The starting design is a nanobody modelled against the acyl-CoA thioester hydrolase YbgC, where it lies across strands of the target and reaches the neighbouring helices.

Target sequence: MNDESPGFVWPIRVYYEDTDAGGVVYYANYLKFMERARSEWLRSLGFEQDLLLQQDGIIFAVRQVELGYHAPARFNDNLEVIARLSQKGRASLTFFQEVVRPSDSQLLCRGTIKIACVNMETMRPTPIPKKLLMEIPDVD

Starting nanobody: QLQLVESGGGLVQAGGSLRLSCTASGSTFLMGWFRQGPGKEREFVAVILVFGGGTYYVDSVKGRFTISRDNAKNTLYLQMNSLKSEDTAVYYCAAIDGSPDMTAYWGKGTRVTVSS

Backbone model:
């Protein structure tokens, strides 16, 4: 099937703080935009990251990033940040994410984000809490 | 072996500020600060993600402490403002290395004493 496994979409407006002196978004800030989308994806499943930390003692930490940059975002652009789960492990999640500008249909950035579930008591990888794992869609 | 070297602890009056530093000798993907007060278990204080810079704090320090990192120097900071006597503890730097084993490393600690 070639269609539209529509990922989770989160809107972002580019502010001056996101840009360099030339008015373009710093490359590292695309990671921050992608993190916001994953945070809101988690919220859409009914989970707050601060409560997961407080109650379950875990965080999700980005372990590995592979991104391609295609075109710059600029101050005051409206962007869509797409997050699509591509792998679901017991203690890990892999997302494919894209940043696009709908006004001209421009792909700005895309790639793979690998995430580990980490226990903050031990600083070690740990299984995703079952209550959350049950709510995360299976990947086909 | 990843080495973590802390500095910046000391004696400070309540309401005052301190800045802790921790330099890591190798690659990491998660770094943070923990503390152990007198007669207490070690507790999480703050962590920062190397990729993307996301931060997490224990509730008791939110708004008063700021964690940050200088990627070029591989150095972690904790800016501690509005210090309270309850913040008295040995503060430990911790990190997970970038190896496939994801090994956790701990510093030797730096003492912070907040006088009333």
């Amino acid at each position: 099937m070639n269609d539209e496994s529509p990922g989770f979409v989160w809107p972002i407006r580019v502010y001056y703080e996101d840009t360099d002196a030339g008015g373009v978004v710093y490359y590292a800030n695309y990671l921050k935009f992608m993190e916001r989308a994953r945070s809101e994806w988690l919220r859409s499943l009914g989970f707050e990251q601060d409560l997961l930390l407080q109650q379950d003692g875990i965080i999700f930490a980005v372990r590995q990033v592979e991104l391609g940059y295609h075109a710059p975002a600029r101050f005051n652009d409206n962007l869509e940040v797409i997050a699509r789960l591509s792998q679901k492990g017991r203690a890990s999640l892999t997302f494919f994410q894209e940043v696009v500008r709908p006004s001209d249909s421009q792909l700005l950035c895309r790639g793979t984000i690998k995430i580990a579930c980490v226990n903050m008591e031990t600083m070690r990888p740990t299984p995703i809490p079952k209550k959350l794992l049950m709510e995360i869609p299976d990947v086909d | 072996q990843l080495q973590l070297v802390e500095s910046g602890g000391g004696l400070v009056q309540a309401g005052g500020s301190l800045r802790l530093s921790c330099t890591a000798s190798g690659s990491t993907f998660l770094m943070g600060w923990f503390r152990q007060g007198p007669g207490k278990e070690r507790e999480f204080v703050a962590v920062i993600l190397v990729f993307g810079g996301g931060t997490y704090y224990v509730d008791s320090v939110k708004g008063r402490f700021t964690i940050s990192r200088d990627n070029a120097k591989n150095t972690l900071y904790l800016q501690m403002n509005s210090l309270k006597s309850e913040d008295t503890a040995v503060y430990y730097c911790a990190a997970i290395d970038g190896s496939p084993d994801m090994t956790a490393y701990w510093g030797k600690g730096t003492r912070v004493t907040v006088s009333s």

Residues are numbered sequentially along each chain, without an antibody numbering scheme. The binder's F29 in CDR1 and L49 and F51 in CDR2 rest on the target strand spanning I59 to V65. Binder L30 bridges that strand and a hydrophobic target patch formed by V118, M120 and M123, which is also covered by binder F34, V47, A94, I96, A104 and W106. Binder F44 and Y56 meet the target helix carrying L53, while S99 and M102 in CDR3 contact target R63.

Every structure here, and every gain, loss or lack of change in binding, is estimated by computation rather than measured. The starting design is the first running best, and a mutation is carried forward only if it improves on the running best.

Q: What does F51S, in the binder's CDR2, do?

A: Predicted affinity decreases. F51 lies against target V62, R63 and V65, whereas serine reaches only V62. Elsewhere, binder F29 gains contact with target V62, and binder Y56 loses target L53. The likely cost is the strand surface left uncovered without the ring.

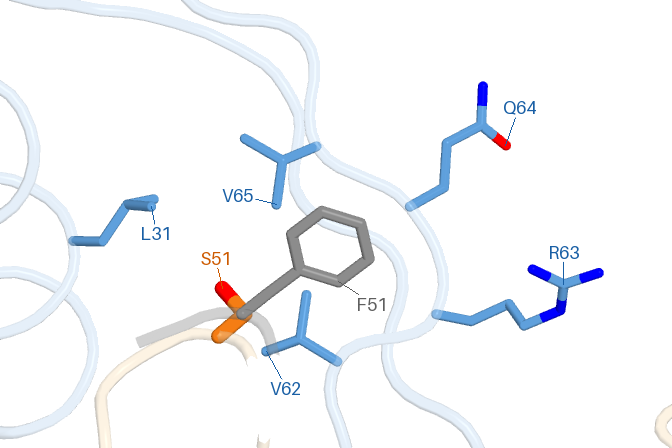
Close-up of F51S, with the old side chain gray, the new one orange, and target L31, V62, R63, Q64 and V65 blue. These views use one predicted model apiece and draw its polar contacts as dashes; the discussion ignores those that don't recur across predictions.

Q: How does L30V, in CDR1, fare?

A: Predicted binding is about the same. Leucine touches target I59, V118 and M123, and the shorter valine keeps only M123. A smaller hydrophobic residue appears sufficient here, but offers no advantage.

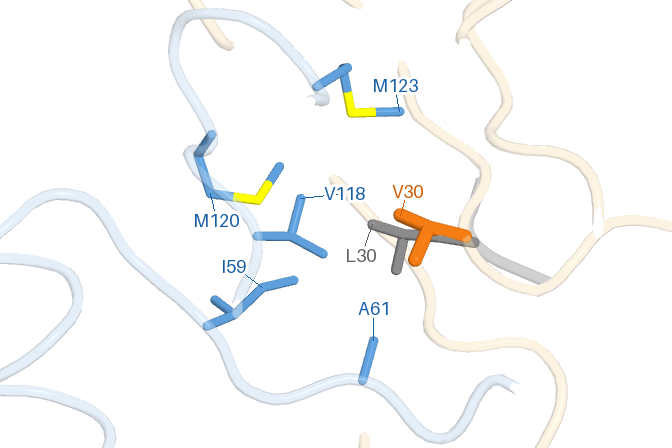
L30V is shown with target I59, A61, V118, M120 and M123.

Q: What happens with Y56F, just after CDR2?

A: The calculation has no real preference. Removing the hydroxyl ends the hydrogen bond and packing with target Q49, while the ring stays against L53 and I59. That bond seems to add little, perhaps because water can satisfy the same groups.

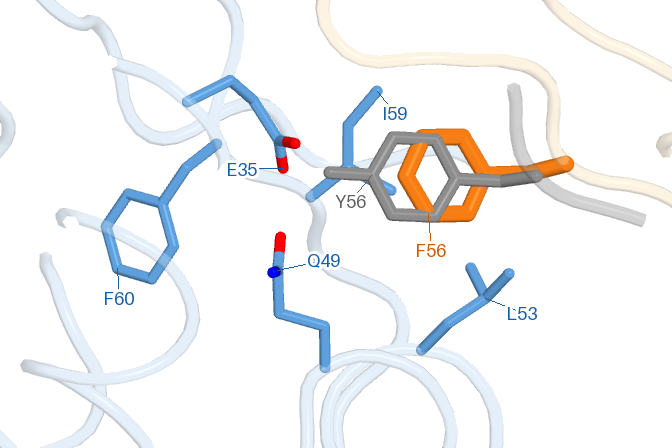
Y56F is shown with target E35, Q49, L53, I59 and F60.

Q: How does a design with F51R compare?

A: It is expected to be a weaker binder. Arginine keeps target V62 and hydrogen-bonds to the backbone of R63, but gives up the ring's packing on R63 and V65. Binder F29 again picks up target V62. The new bond apparently cannot replace a broad aromatic face.

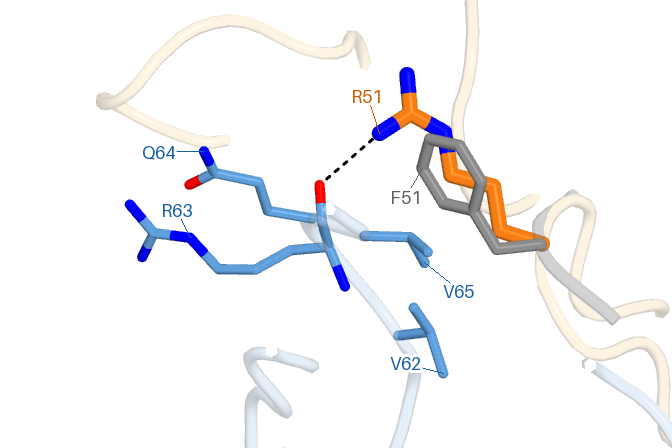
F51R appears beside target V62, R63, Q64 and V65.

Q: What is the effect of G52M, in CDR2?

A: Predicted affinity decreases sharply. Glycine only grazes target L31 and K32, while methionine settles against L31 and V62. Other contacts disappear: binder L30 leaves target I59, binder F51 leaves target R63, and binder Y56 loses its hydrogen bond to target Q49. Making room for methionine may disturb how the nanobody sits.

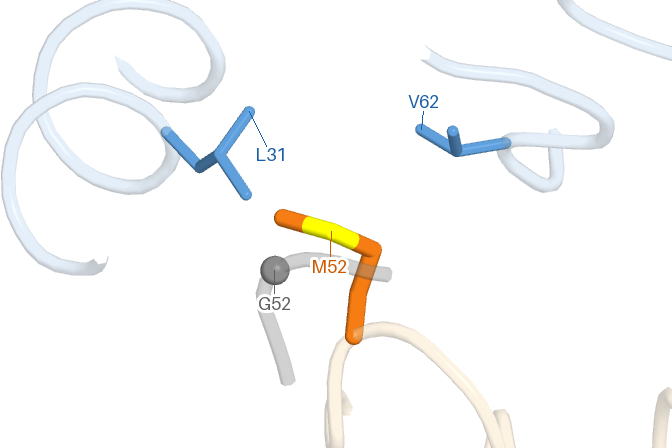
G52M is shown with target L31 and V62.

Q: What does A104V, near the end of CDR3, do?

A: It is expected to neither help nor hurt. Valine retains alanine's contact with target M123 and also reaches R124. There seems to be room for the extra bulk, but little reward for it.

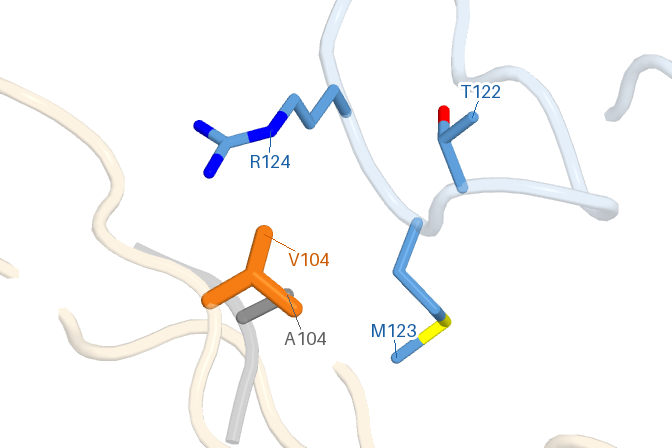
A104V appears beside target T122, M123 and R124.

Q: How does G52Y fare?

A: Predicted affinity is essentially unchanged. In place of glycine's faint contact with target L31 and K32, tyrosine lies against E35, and binder F51 gains target Q64. Since this large ring is tolerated, size alone does not explain the methionine result.

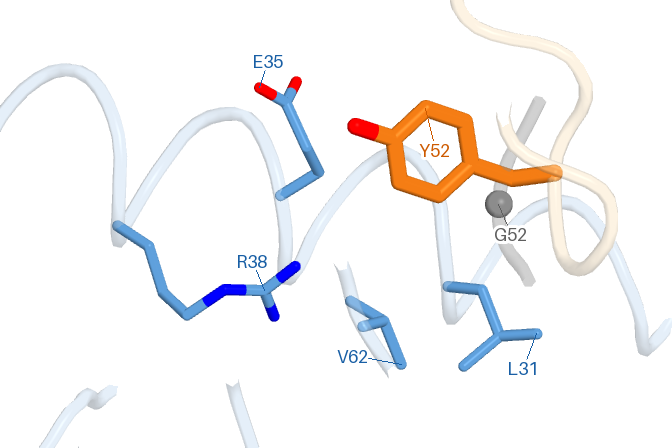
G52Y is shown with target L31, E35, R38 and V62.

Q: What about G52R at the same position?

A: It is disfavored by the calculation. Arginine presses against target L31 and K32, which glycine hardly reaches, and binder F29 gains target V62. Placing a positive charge beside the target's lysine may be costly. Like methionine, arginine also lies against L31, which may be an awkward direction for this side chain.

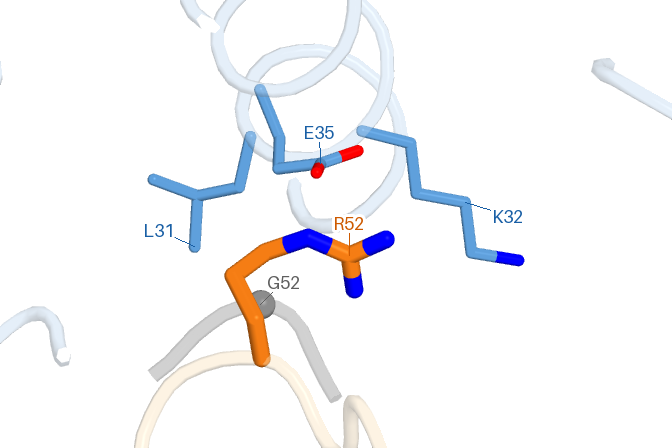
G52R appears with target L31, K32 and E35.

Q: What happens with L49D, near the start of CDR2?

A: Predicted binding is much stronger, and this design becomes the running best. Leucine touches only target A61. Aspartate keeps that contact, adds V62 and hydrogen-bonds to the V62 backbone. A short carboxylate is well suited to accepting a bond from an exposed strand NH, which plausibly explains the gain. L49D is carried forward.

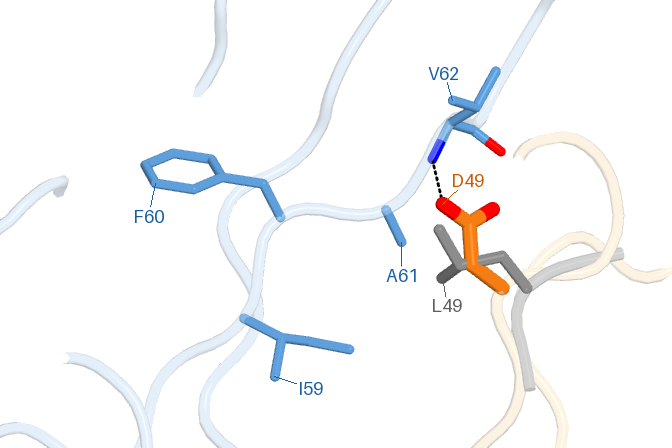
L49D is shown with target I59, F60, A61 and V62.

Q: With D49 in place, what does L30K do?

A: It is expected to hurt greatly. Leucine sits among target I59, V118 and M123, but with lysine the calculation finds no reliable binding arrangement, so new contacts cannot be described. A reasonable inference is that this nonpolar site, which accepts valine, cannot accommodate a charge.

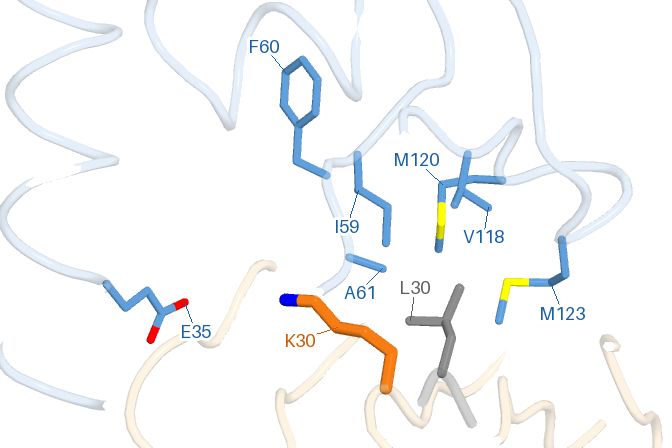
L30K is shown with target E35, I59, F60, A61, V118, M120 and M123.

Q: How does G54S, in CDR2, compare with the running best?

A: Predicted affinity stays about level. Glycine has no consistent target contact, and serine adds a hydrogen bond to target E35. The bond may only repay the cost of shedding water or of replacing a flexible glycine.

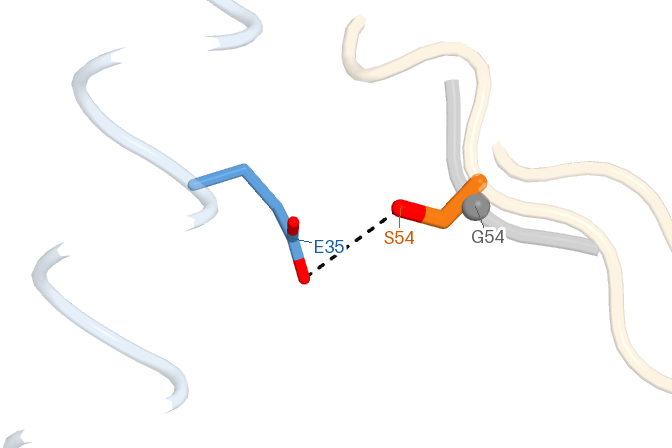
G54S appears beside target E35.

Q: What is the effect of G52T?

A: Predicted affinity increases, making L49D/G52T the running best. In the D49 design, glycine only brushes target E35 and V62, whereas threonine rests against E35. Binder F51 gains target L31 and Q64, and target A61 gains contact with binder L30 while losing binder D49. The compact, branched side chain may steady the loop and seat its neighbours better. Of the mutations at this position, only threonine is tested alongside D49, so its benefit may depend on that residue.

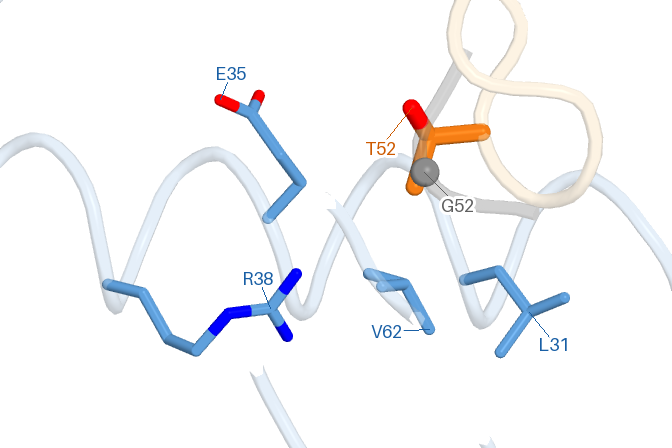
G52T is shown with target L31, E35, R38 and V62.

Q: What does D49M do to this design?

A: Predicted binding is weaker. Methionine touches target A61 but loses aspartate's packing and backbone hydrogen bond at V62, and binder F51 loses target L31. New hydrogen bonds from binder T52 to target E35 and from binder Y56 to target Q49 do not make up the difference. Together with the leucine comparison, this suggests that position 49 benefits more from a partner for the target backbone than from hydrophobic bulk.

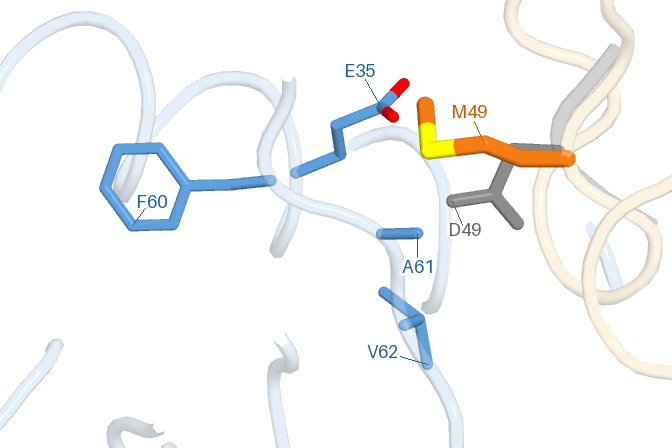
D49M appears with target E35, F60, A61 and V62.

Q: How does M102G, in CDR3, fare?

A: The calculation treats it as roughly neutral. Methionine lies against target R63, A116 and P125, while glycine scarcely reaches R63 and P125. The contacts do not explain why losing the whole side chain costs so little.

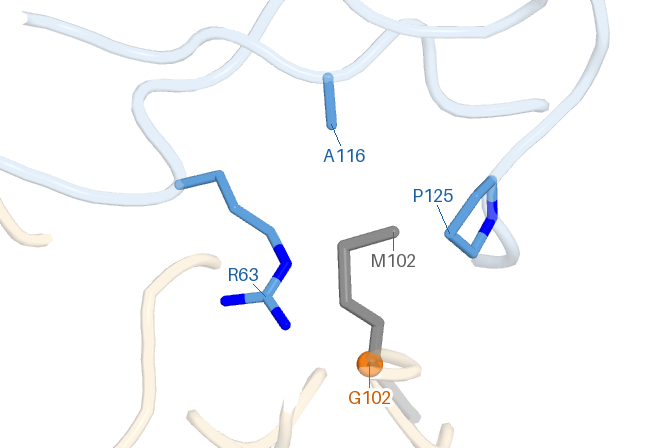
M102G is shown with target R63, A116 and P125.

Q: What happens with F51Y?

A: The design is expected to bind about as well as the running best. Tyrosine covers target L31, V62, R63, Q64 and V65, just as phenylalanine does. The shared ring appears to do the work, with the hydroxyl adding no evident benefit.

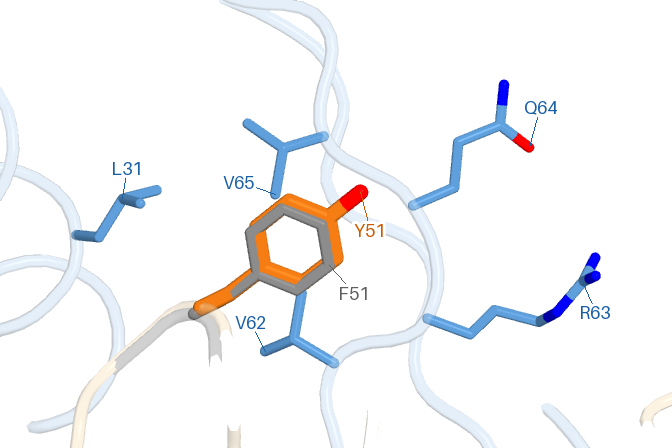
F51Y appears beside target L31, V62, R63, Q64 and V65.

Q: What about F51L at the same position?

A: Predicted affinity decreases. Leucine keeps target V62 but loses L31, R63, Q64 and V65. Binder T52 shifts from target E35 to V62, and binder E41 comes near the like-charged target E121, which may add repulsion. Alongside the serine, arginine and tyrosine results, this suggests that the site needs a broad ring and that hydrophobicity alone is insufficient.

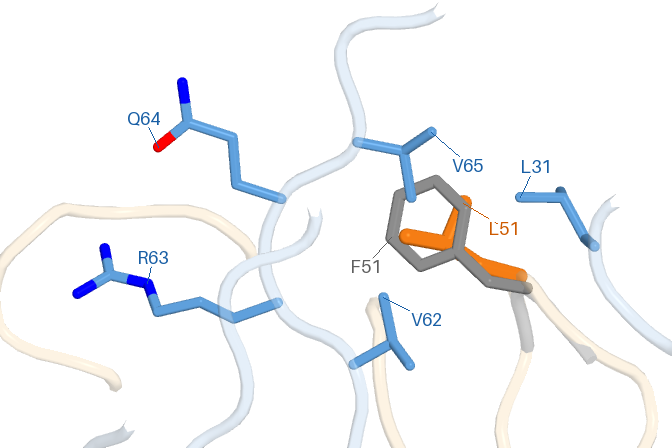
F51L is shown with target L31, V62, R63, Q64 and V65.

Q: What does S99R, in CDR3, do?

A: Predicted binding hardly changes. Serine and arginine both hydrogen-bond to target R63 through the binder's backbone, which probably explains why exchanging the side chain matters little.

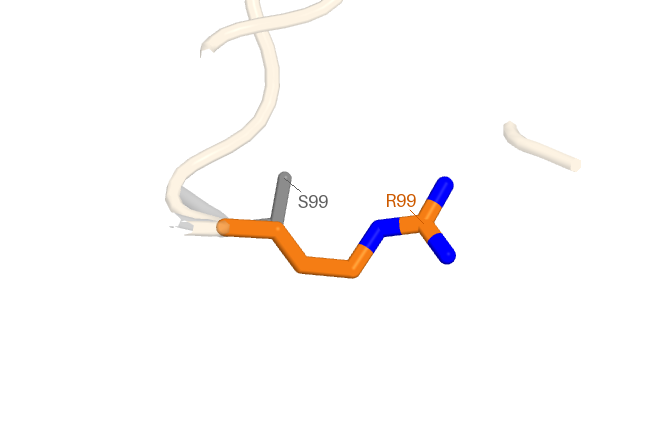
S99R is shown alone, with no target residue close enough to be drawn.

The best design overall carries L49D/G52T. It is expected to be a much stronger binder than the starting design, and its interface is predicted with confidence.

Final nanobody: QLQLVESGGGLVQAGGSLRLSCTASGSTFLMGWFRQGPGKEREFVAVIDVFTGGTYYVDSVKGRFTISRDNAKNTLYLQMNSLKSEDTAVYYCAAIDGSPDMTAYWGKGTRVTVSS

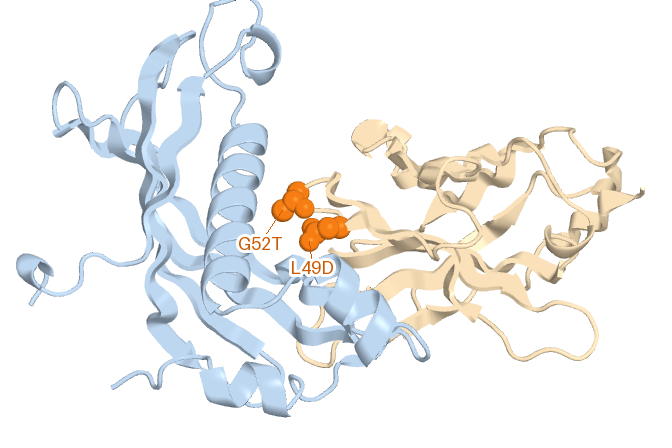
The whole final complex is shown with the target pale blue, the binder pale orange, and the side chains of L49D/G52T as orange spheres.

Against this target, the predictions favor a CDR2 fitted closely to the strand around target V62. They prefer aspartate at binder position 49, where it can hydrogen-bond to the target backbone, and phenylalanine or tyrosine at 51 to cover the strand. Alongside D49, they favor a compact threonine at 52, resting against target E35. Binder position 30 is best kept hydrophobic, as leucine or valine. The target's M120 and M123 remain covered by nonpolar binder residues, including F34, V47, I96 and W106, although the individual importance of those residues is untested.

The predictions disfavor lysine at binder position 30, leucine or methionine at 49, loss of the aromatic ring at 51, and methionine or arginine at 52. They are largely indifferent to the mutations tried at 54, 56, 99, 102 and 104. An added contact or hydrogen bond does not by itself raise predicted affinity, and the favored designs are those that bond to the target strand while preserving the aromatic and hydrophobic packing around it.